# Side-chain swaps in a nanobody against ribosomal RNA large subunit methyltransferase H

The target is bacterial ribosomal RNA large subunit methyltransferase H: MKFTFLFVDKTHAKIWQATEAEYLERLSHFVKYEIKIIPPIKNKTPHECIRLESKKLIEHLNKSNNYIVILDKSGKTPSSEEMAAKLELWQSQSKNITFVIGGTFGLSKESVQKANFVWSLSNLTFTHEMVRTIMFEQLYRAFTIIKDLPYHY

The starting nanobody, numbered sequentially along its chain, was: QVQLQESGGGLVQAGGSLRLSCAASGSVLSPLRSGWYRQAPGKQRELLASISYTGRANYADSVKDRFTISRDNAKNTVYLQINSLKPEDTAVYYCNSLIVVLNAPSGDYWGQGTQVTVSS

In silico complex, binder last:
């Protein structure tokens, strides 16, 4: 099982770079991963940024047979235990998984419809940089549950 | 595509100091946890020090009072300050980093090594 993290734009804020690094360092003990960055669309309306960024994301997703998990508020909100059970199932099926997080303005409905699973972290709205850190921590937490390690209580 | 390059080795007299550098270059998105290792002829490679992205350092007992690991994330560079050098510190020094590589699998990368020779 391998993870591809497909993001619009890189993480710019140093505080979020540091928190991402923390959990990427921990994740490296459980899974091989890569990060792919789609450049953000600049100097356009939010609607045009969403449209053009989503078009590039869809093109990238169409090149792969990976299982597609898209982080979007419209998705299901599993518990940490439910997320661990999903991850364990995907591991038993030898899935390679692409996790998608959109840019500042989010994703088009067309992009979200490409997902095999739409994952909502909560009913709240977060910045895309915070979503990355929270997702990495939740993936690490899921592995600790699967491996019965002293992290999740 | 991705290279780790050590520098700063050389010949030094016992009691001297050196500063080793390990710079990451190429399609690097970010170097994460990094470490310094050494290997003397006929011996196994040993871990000397490690550092997390945020600067949490760990040291082997044999070097903890003489060696200091540090990093500059803006330069993608990790350093090892090696003080009070002894002839027993003569070895090839290697850096290793977990590197997030753009559009390729992230993983552990090794430099080619830099020779440190301590004369008595």

All structures and effects on binding described here were computed, and none has been tested by experiment.

1. The first mutant was Leu32→Asn/Tyr53→Glu. The binder's Leu32, in CDR1, lay against target Ala21, Leu24 and Glu25, while Tyr53, in CDR2, covered Ala18 and Ala21 and hydrogen-bonded through its backbone to Glu25. The pair was strongly disfavored by the calculation, and no reliable complex emerged. Polar groups probably suited this nonpolar patch of helix poorly.

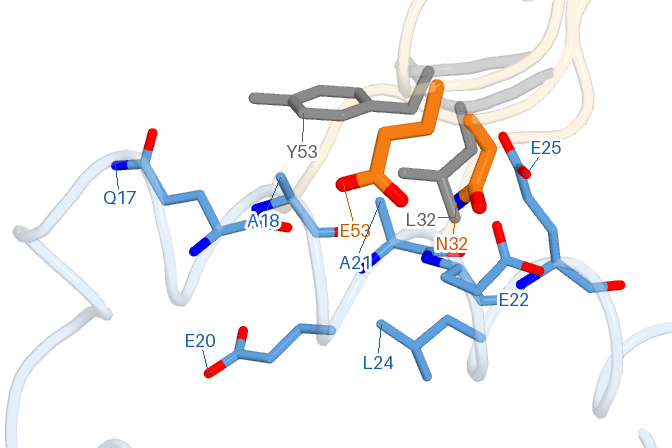
Leu32→Asn/Tyr53→Glu superposed on the earlier pose near target Ala18, Ala21, Leu24 and Glu25, with old side chains gray, new ones orange and target residues blue. Each close-up shows one of several predicted models, with close polar atoms joined by dashes; the text counts only contacts that most of the models share.

2. Tyr53→Glu/Arg56→Asn/Ser106→Ile again replaced the ring over the target's alanines. Binder Arg56 had formed a salt bridge with target Glu22, and Ser106, in CDR3, had rested on target Tyr33 and paired with its backbone. The mutant was predicted to bind far worse, with no dependable placement. Losing a positive charge and adding a negative one beside an acidic helix may have contributed.

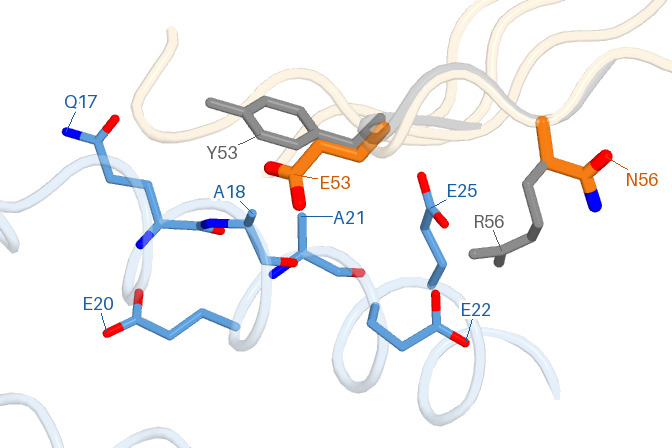
Tyr53→Glu/Arg56→Asn superposed on the earlier pose beside target Ala18, Ala21, Glu22 and Glu25.

3. Leu32→Met/Tyr53→Asp/Leu102→Lys changed the same two helix contacts as the first mutant, plus a CDR3 leucine that leaned on target Ile37. The modelled interface deteriorated sharply, leaving the binder's position uncertain. Methionine is a mild substitute for leucine, so I would sooner suspect the charges placed at nonpolar contacts.

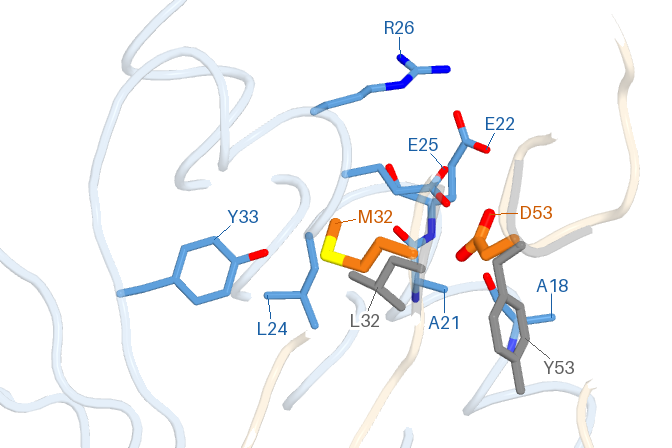
Leu32→Met/Tyr53→Asp overlaid on the earlier pose near target Ala18, Ala21, Leu24 and Glu25.

4. Leu102→Ile/Ser106→Gly altered the CDR3 residues touching target Ile37 and Tyr33, respectively. The modelled interaction got weaker. Ile102 only grazed target Ile35, and Gly106 brushed Tyr33 without the backbone hydrogen bond. Glycine's flexibility may have loosened the pairing with the target's strand.

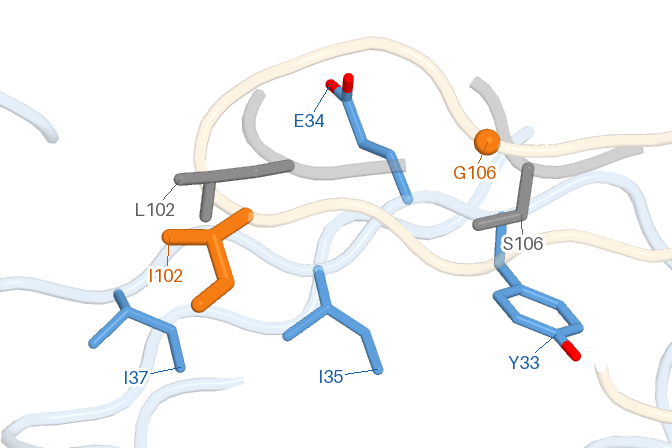
Leu102→Ile/Ser106→Gly beside target Tyr33, Glu34, Ile35 and Ile37.

5. Tyr53→Arg/Leu102→Tyr replaced the binder's contacts with target Ala18 and Ala21 and with Ile37. This was computed to be very unfavorable, and the model offered no trustworthy arrangement. A positive residue at 53 had fared no better than the negative ones, suggesting that the ring's fit mattered, although Tyr53 was never changed alone.

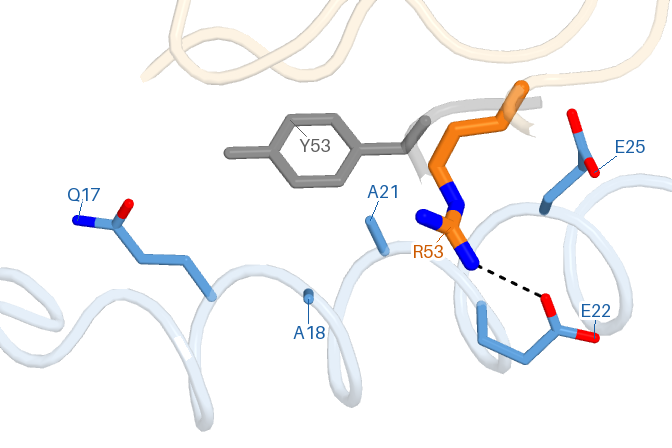
Tyr53→Arg near target Ala18, Ala21, Glu22 and Glu25.

6. In Thr54→Val/Ser106→Asp, the original threonine just reached target Ala18 from CDR2, and the serine was paired with target Tyr33. Predicted binding was much worse, without a settled pose. Valine nearly matches threonine in shape, so the likelier culprit was aspartate, a poor strand former placed near target Glu34.

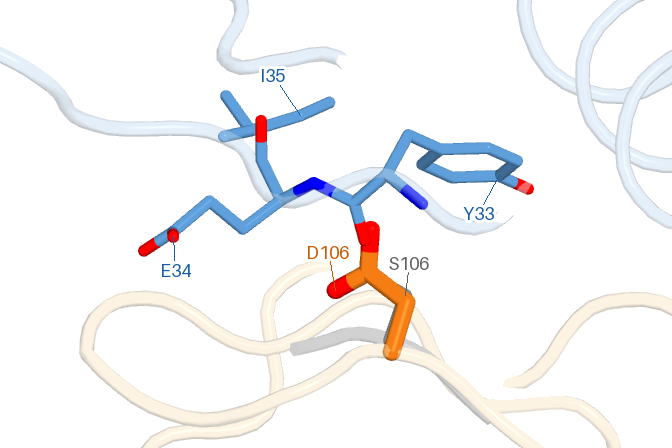
Ser106→Asp superposed on the earlier pose by target Tyr33, Glu34 and Ile35.

7. Ser52→His/Ser106→Ile enlarged two binder serines, one at the fringe of target Glu25 and the other against Tyr33. The calculation heavily disfavored the mutant and could not place it reliably. Crowding at either site was possible, but there were no dependable contacts to judge by.

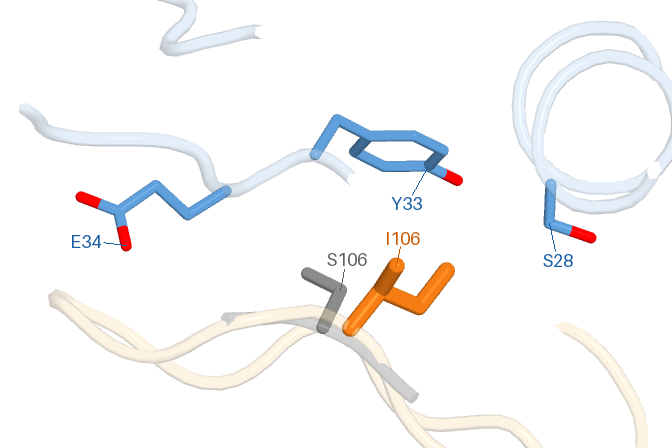
Ser106→Ile near target Ser28, Tyr33 and Glu34.

8. Ser30→Tyr/Asn103→Ser combined a CDR1 position that had no consistent target contact with a CDR3 position whose backbone bonded to that of target Ile35. The modelled interface improved, and this became the best design so far. Tyr30 lay across target Gln17, Glu20 and Leu24 and hydrogen-bonded to Glu20, while Ser103 kept the backbone bond. The newly covered helix surface probably outweighed the losses: binder Arg33's hydrogen bonds to target Ser28 and the Glu25 backbone, and Leu102's contact with Ile37.

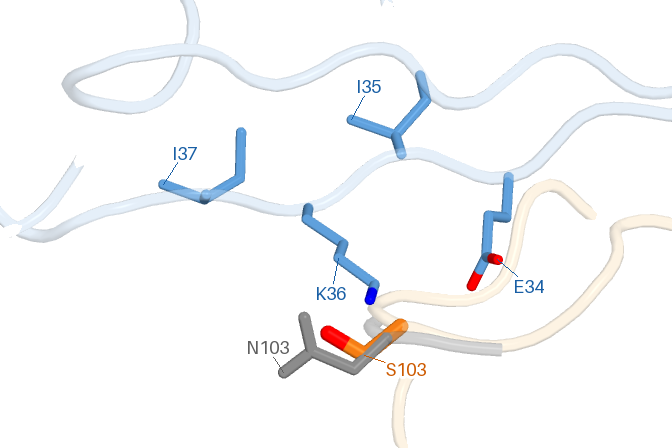
Asn103→Ser alongside target Glu34, Ile35, Lys36 and Ile37.

9. Thr54→Val/Ser106→Val was built on that design, in which Thr54 sat against target Ala18 and Ser106 still paired with Tyr33. It was predicted to bind better, and both swaps were carried forward. The valines preserved those contacts, although binder Ala104 lost a backbone hydrogen bond to target Glu34. The contacts alone did not explain the gain, but valine could offer a more nonpolar surface at both sites and favor an extended backbone at 106.

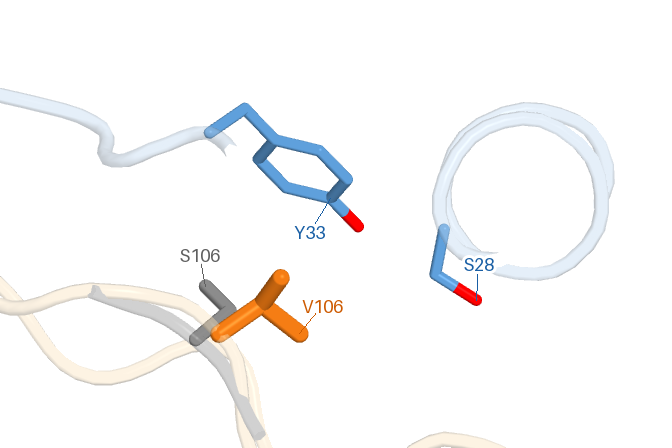
Ser106→Val beside target Ser28 and Tyr33.

10. Leu29→Pro/Val106→Thr replaced a CDR1 leucine resting on target Ile35 and the valine on Tyr33. The modelled interaction became much weaker. Thr106 retained valine's contacts and binder Leu102 picked up Ile35, but Pro29 made no lasting contact, and neighboring Tyr30 lost its packing on target Gln17, Glu20 and Leu24. Proline had plausibly reshaped CDR1.

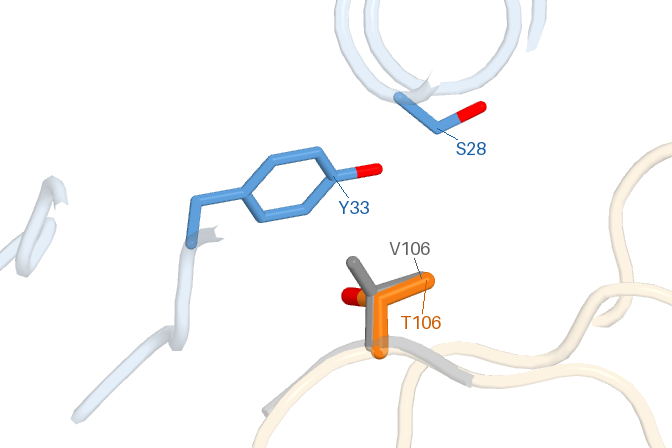
Val106→Thr beside target Ser28 and Tyr33.

11. Ser103→Leu/Pro105→Asp/Val106→Gly took in the CDR3 residues backbone-bonded to target Ile35 and Tyr33, along with a proline that skimmed Tyr33 and Glu34. The combination was computed to be highly unfavorable. Both backbone bonds disappeared. Asp105 formed a salt bridge with target Lys2 but sat close to the like-charged Glu34, and binder Tyr53 regained a backbone bond to Glu25. These additions apparently could not replace the strand pairing.

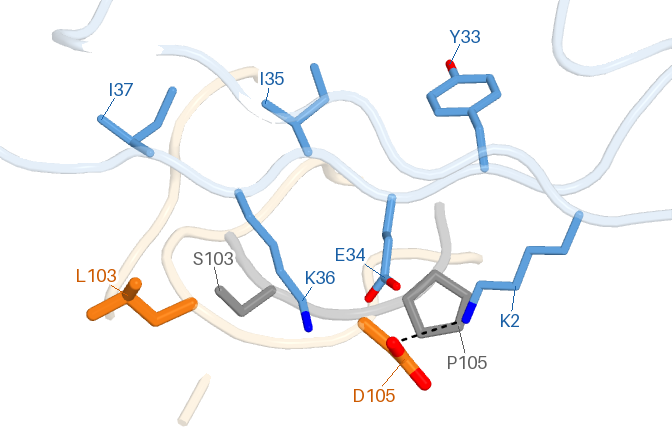
Ser103→Leu/Pro105→Asp near target Lys2, Tyr33, Glu34 and Ile35.

12. Arg33→Tyr/Tyr53→Trp/Val100→Gln reached across the binder's footprint. Arg33 had a salt bridge, a backbone hydrogen bond and packing with target Glu25, Tyr53 covered Ala18 and Ala21, and Val100 lay on target Tyr33 and Ile35. The modelled interface deteriorated badly, with no credible pose. The lost charge, the larger ring and the polar group on a hydrophobic patch could each have been responsible.

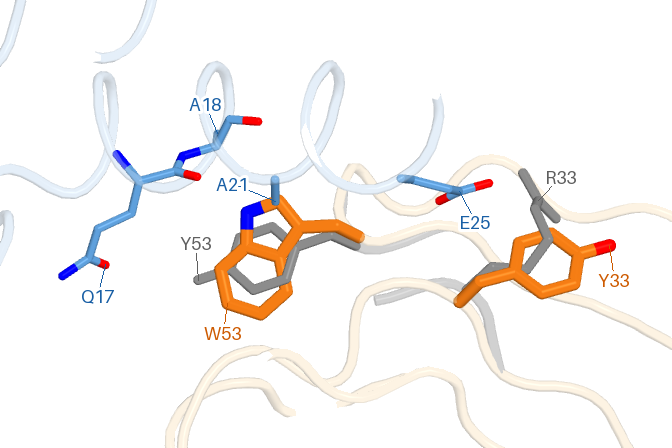
Arg33→Tyr/Tyr53→Trp overlaid on the earlier pose near target Ala18, Ala21 and Glu25.

13. Leu102→Ile/Ala104→Ser/Asp108→His stayed within CDR3. In the current model Leu102 was back against target Ile37, Ala104 lightly touched Tyr33 and Glu34, and Asp108 had no regular partner. The calculation favored this mutant, making it the best design so far. Ile102 only brushed target Lys10 and Ile35, Ser104 remained marginal, and His108 stayed clear, so the contacts gave no explanation. Removing a negative charge may have helped against this acidic face.

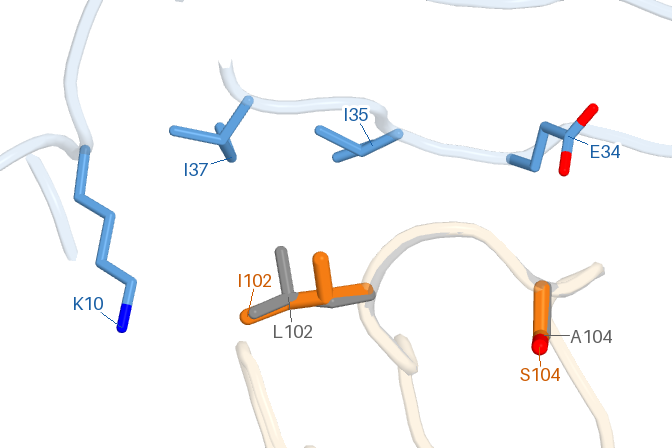
Leu102→Ile/Ala104→Ser near target Lys10, Glu34, Ile35 and Ile37.

14. Ser52→Tyr/Ile102→Val/Ser103→Thr changed binder residues with glancing contacts to target Glu25 and to Lys10 and Ile35, as well as the serine backbone-bonded to Ile35. The mutant was predicted to bind far worse. Tyr52 settled against Glu25 and Val102 grazed Ile35 and Ile37, but Thr103 lost the backbone bond and merely skirted Glu34. Binder Leu29 also lost its contact with target Lys10. Disturbed strand pairing again seemed a likely cause.

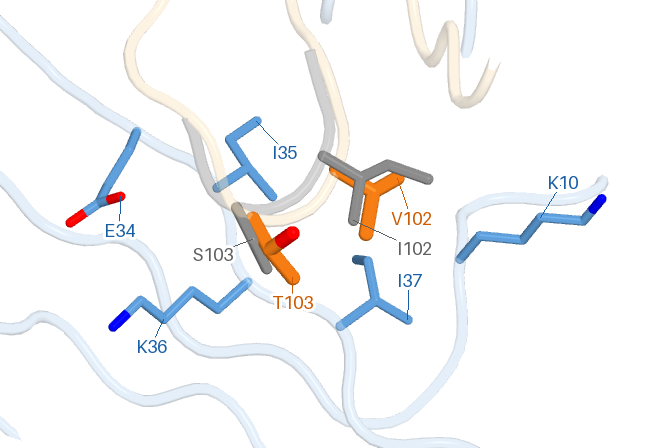
Ile102→Val/Ser103→Thr near target Lys10, Glu34, Ile35 and Ile37.

15. Arg56→Ser/Ser103→Asn replaced the binder's salt-bridge partner for target Glu22 and restored the original residue opposite Ile35. The modelled interaction was essentially unchanged, and neither swap was kept. Ser56 made no persistent contact, while Asn103 maintained the backbone bond. The salt bridge therefore looked dispensable, unless asparagine compensated for its loss.

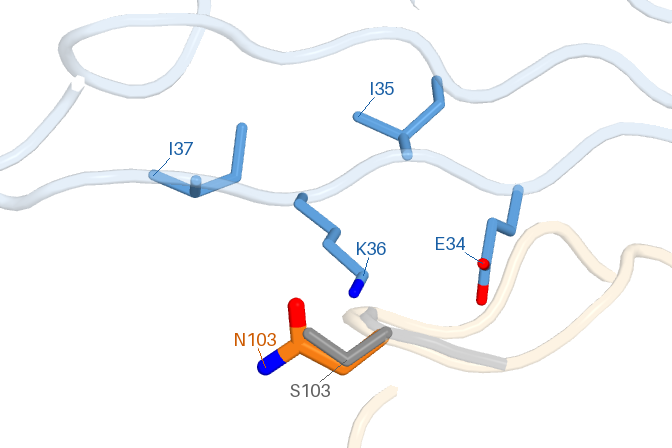
Ser103→Asn alongside target Glu34, Ile35, Lys36 and Ile37.

The best design overall was mutant 13, carrying Ser30→Tyr/Thr54→Val/Leu102→Ile/Asn103→Ser/Ala104→Ser/Ser106→Val/Asp108→His. Its interface was modelled with confidence, and it was predicted to bind far better than the starting nanobody.

Its sequence was: QVQLQESGGGLVQAGGSLRLSCAASGSVLYPLRSGWYRQAPGKQRELLASISYVGRANYADSVKDRFTISRDNAKNTVYLQINSLKPEDTAVYYCNSLIVVISSPVGHYWGQGTQVTVSS

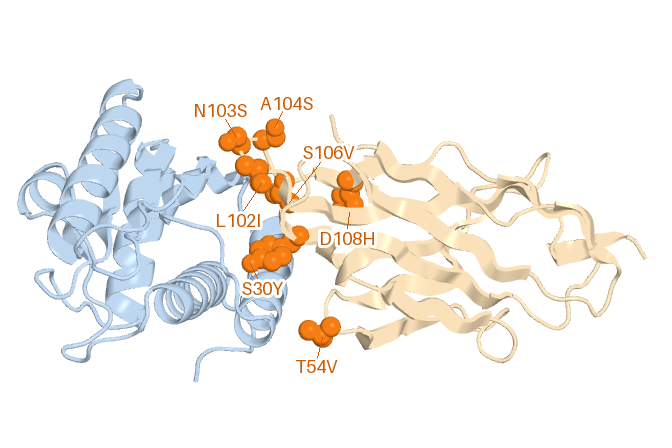
The final complex, with the target pale blue, the binder pale orange and side chains that differ from the start as orange spheres.

The predictions favor a binder that covers the target's helix and pairs with the adjacent strand. On the helix, they favor aromatic or aliphatic side chains: Tyr30 over target Gln17, Glu20 and Leu24, Leu32 over Ala21 and Leu24, Tyr53 over Ala18 and Ala21, and Val54 on Ala18. Binder Arg33 supplies a positive charge for Glu25, whereas Arg56 appears less important.

On the strand, they favor binder Leu29 and Val100 against target Ile35, with backbone hydrogen bonds from position 103 to Ile35 and from 106 to Tyr33. Serine or asparagine served at 103, and valine at 106 belonged to an improving pair. The swaps to avoid, with the caution that none was tested alone, are charged residues at 53, proline at 29, large residues at 52, leucine or threonine at 103, and glycine, aspartate or isoleucine at 106.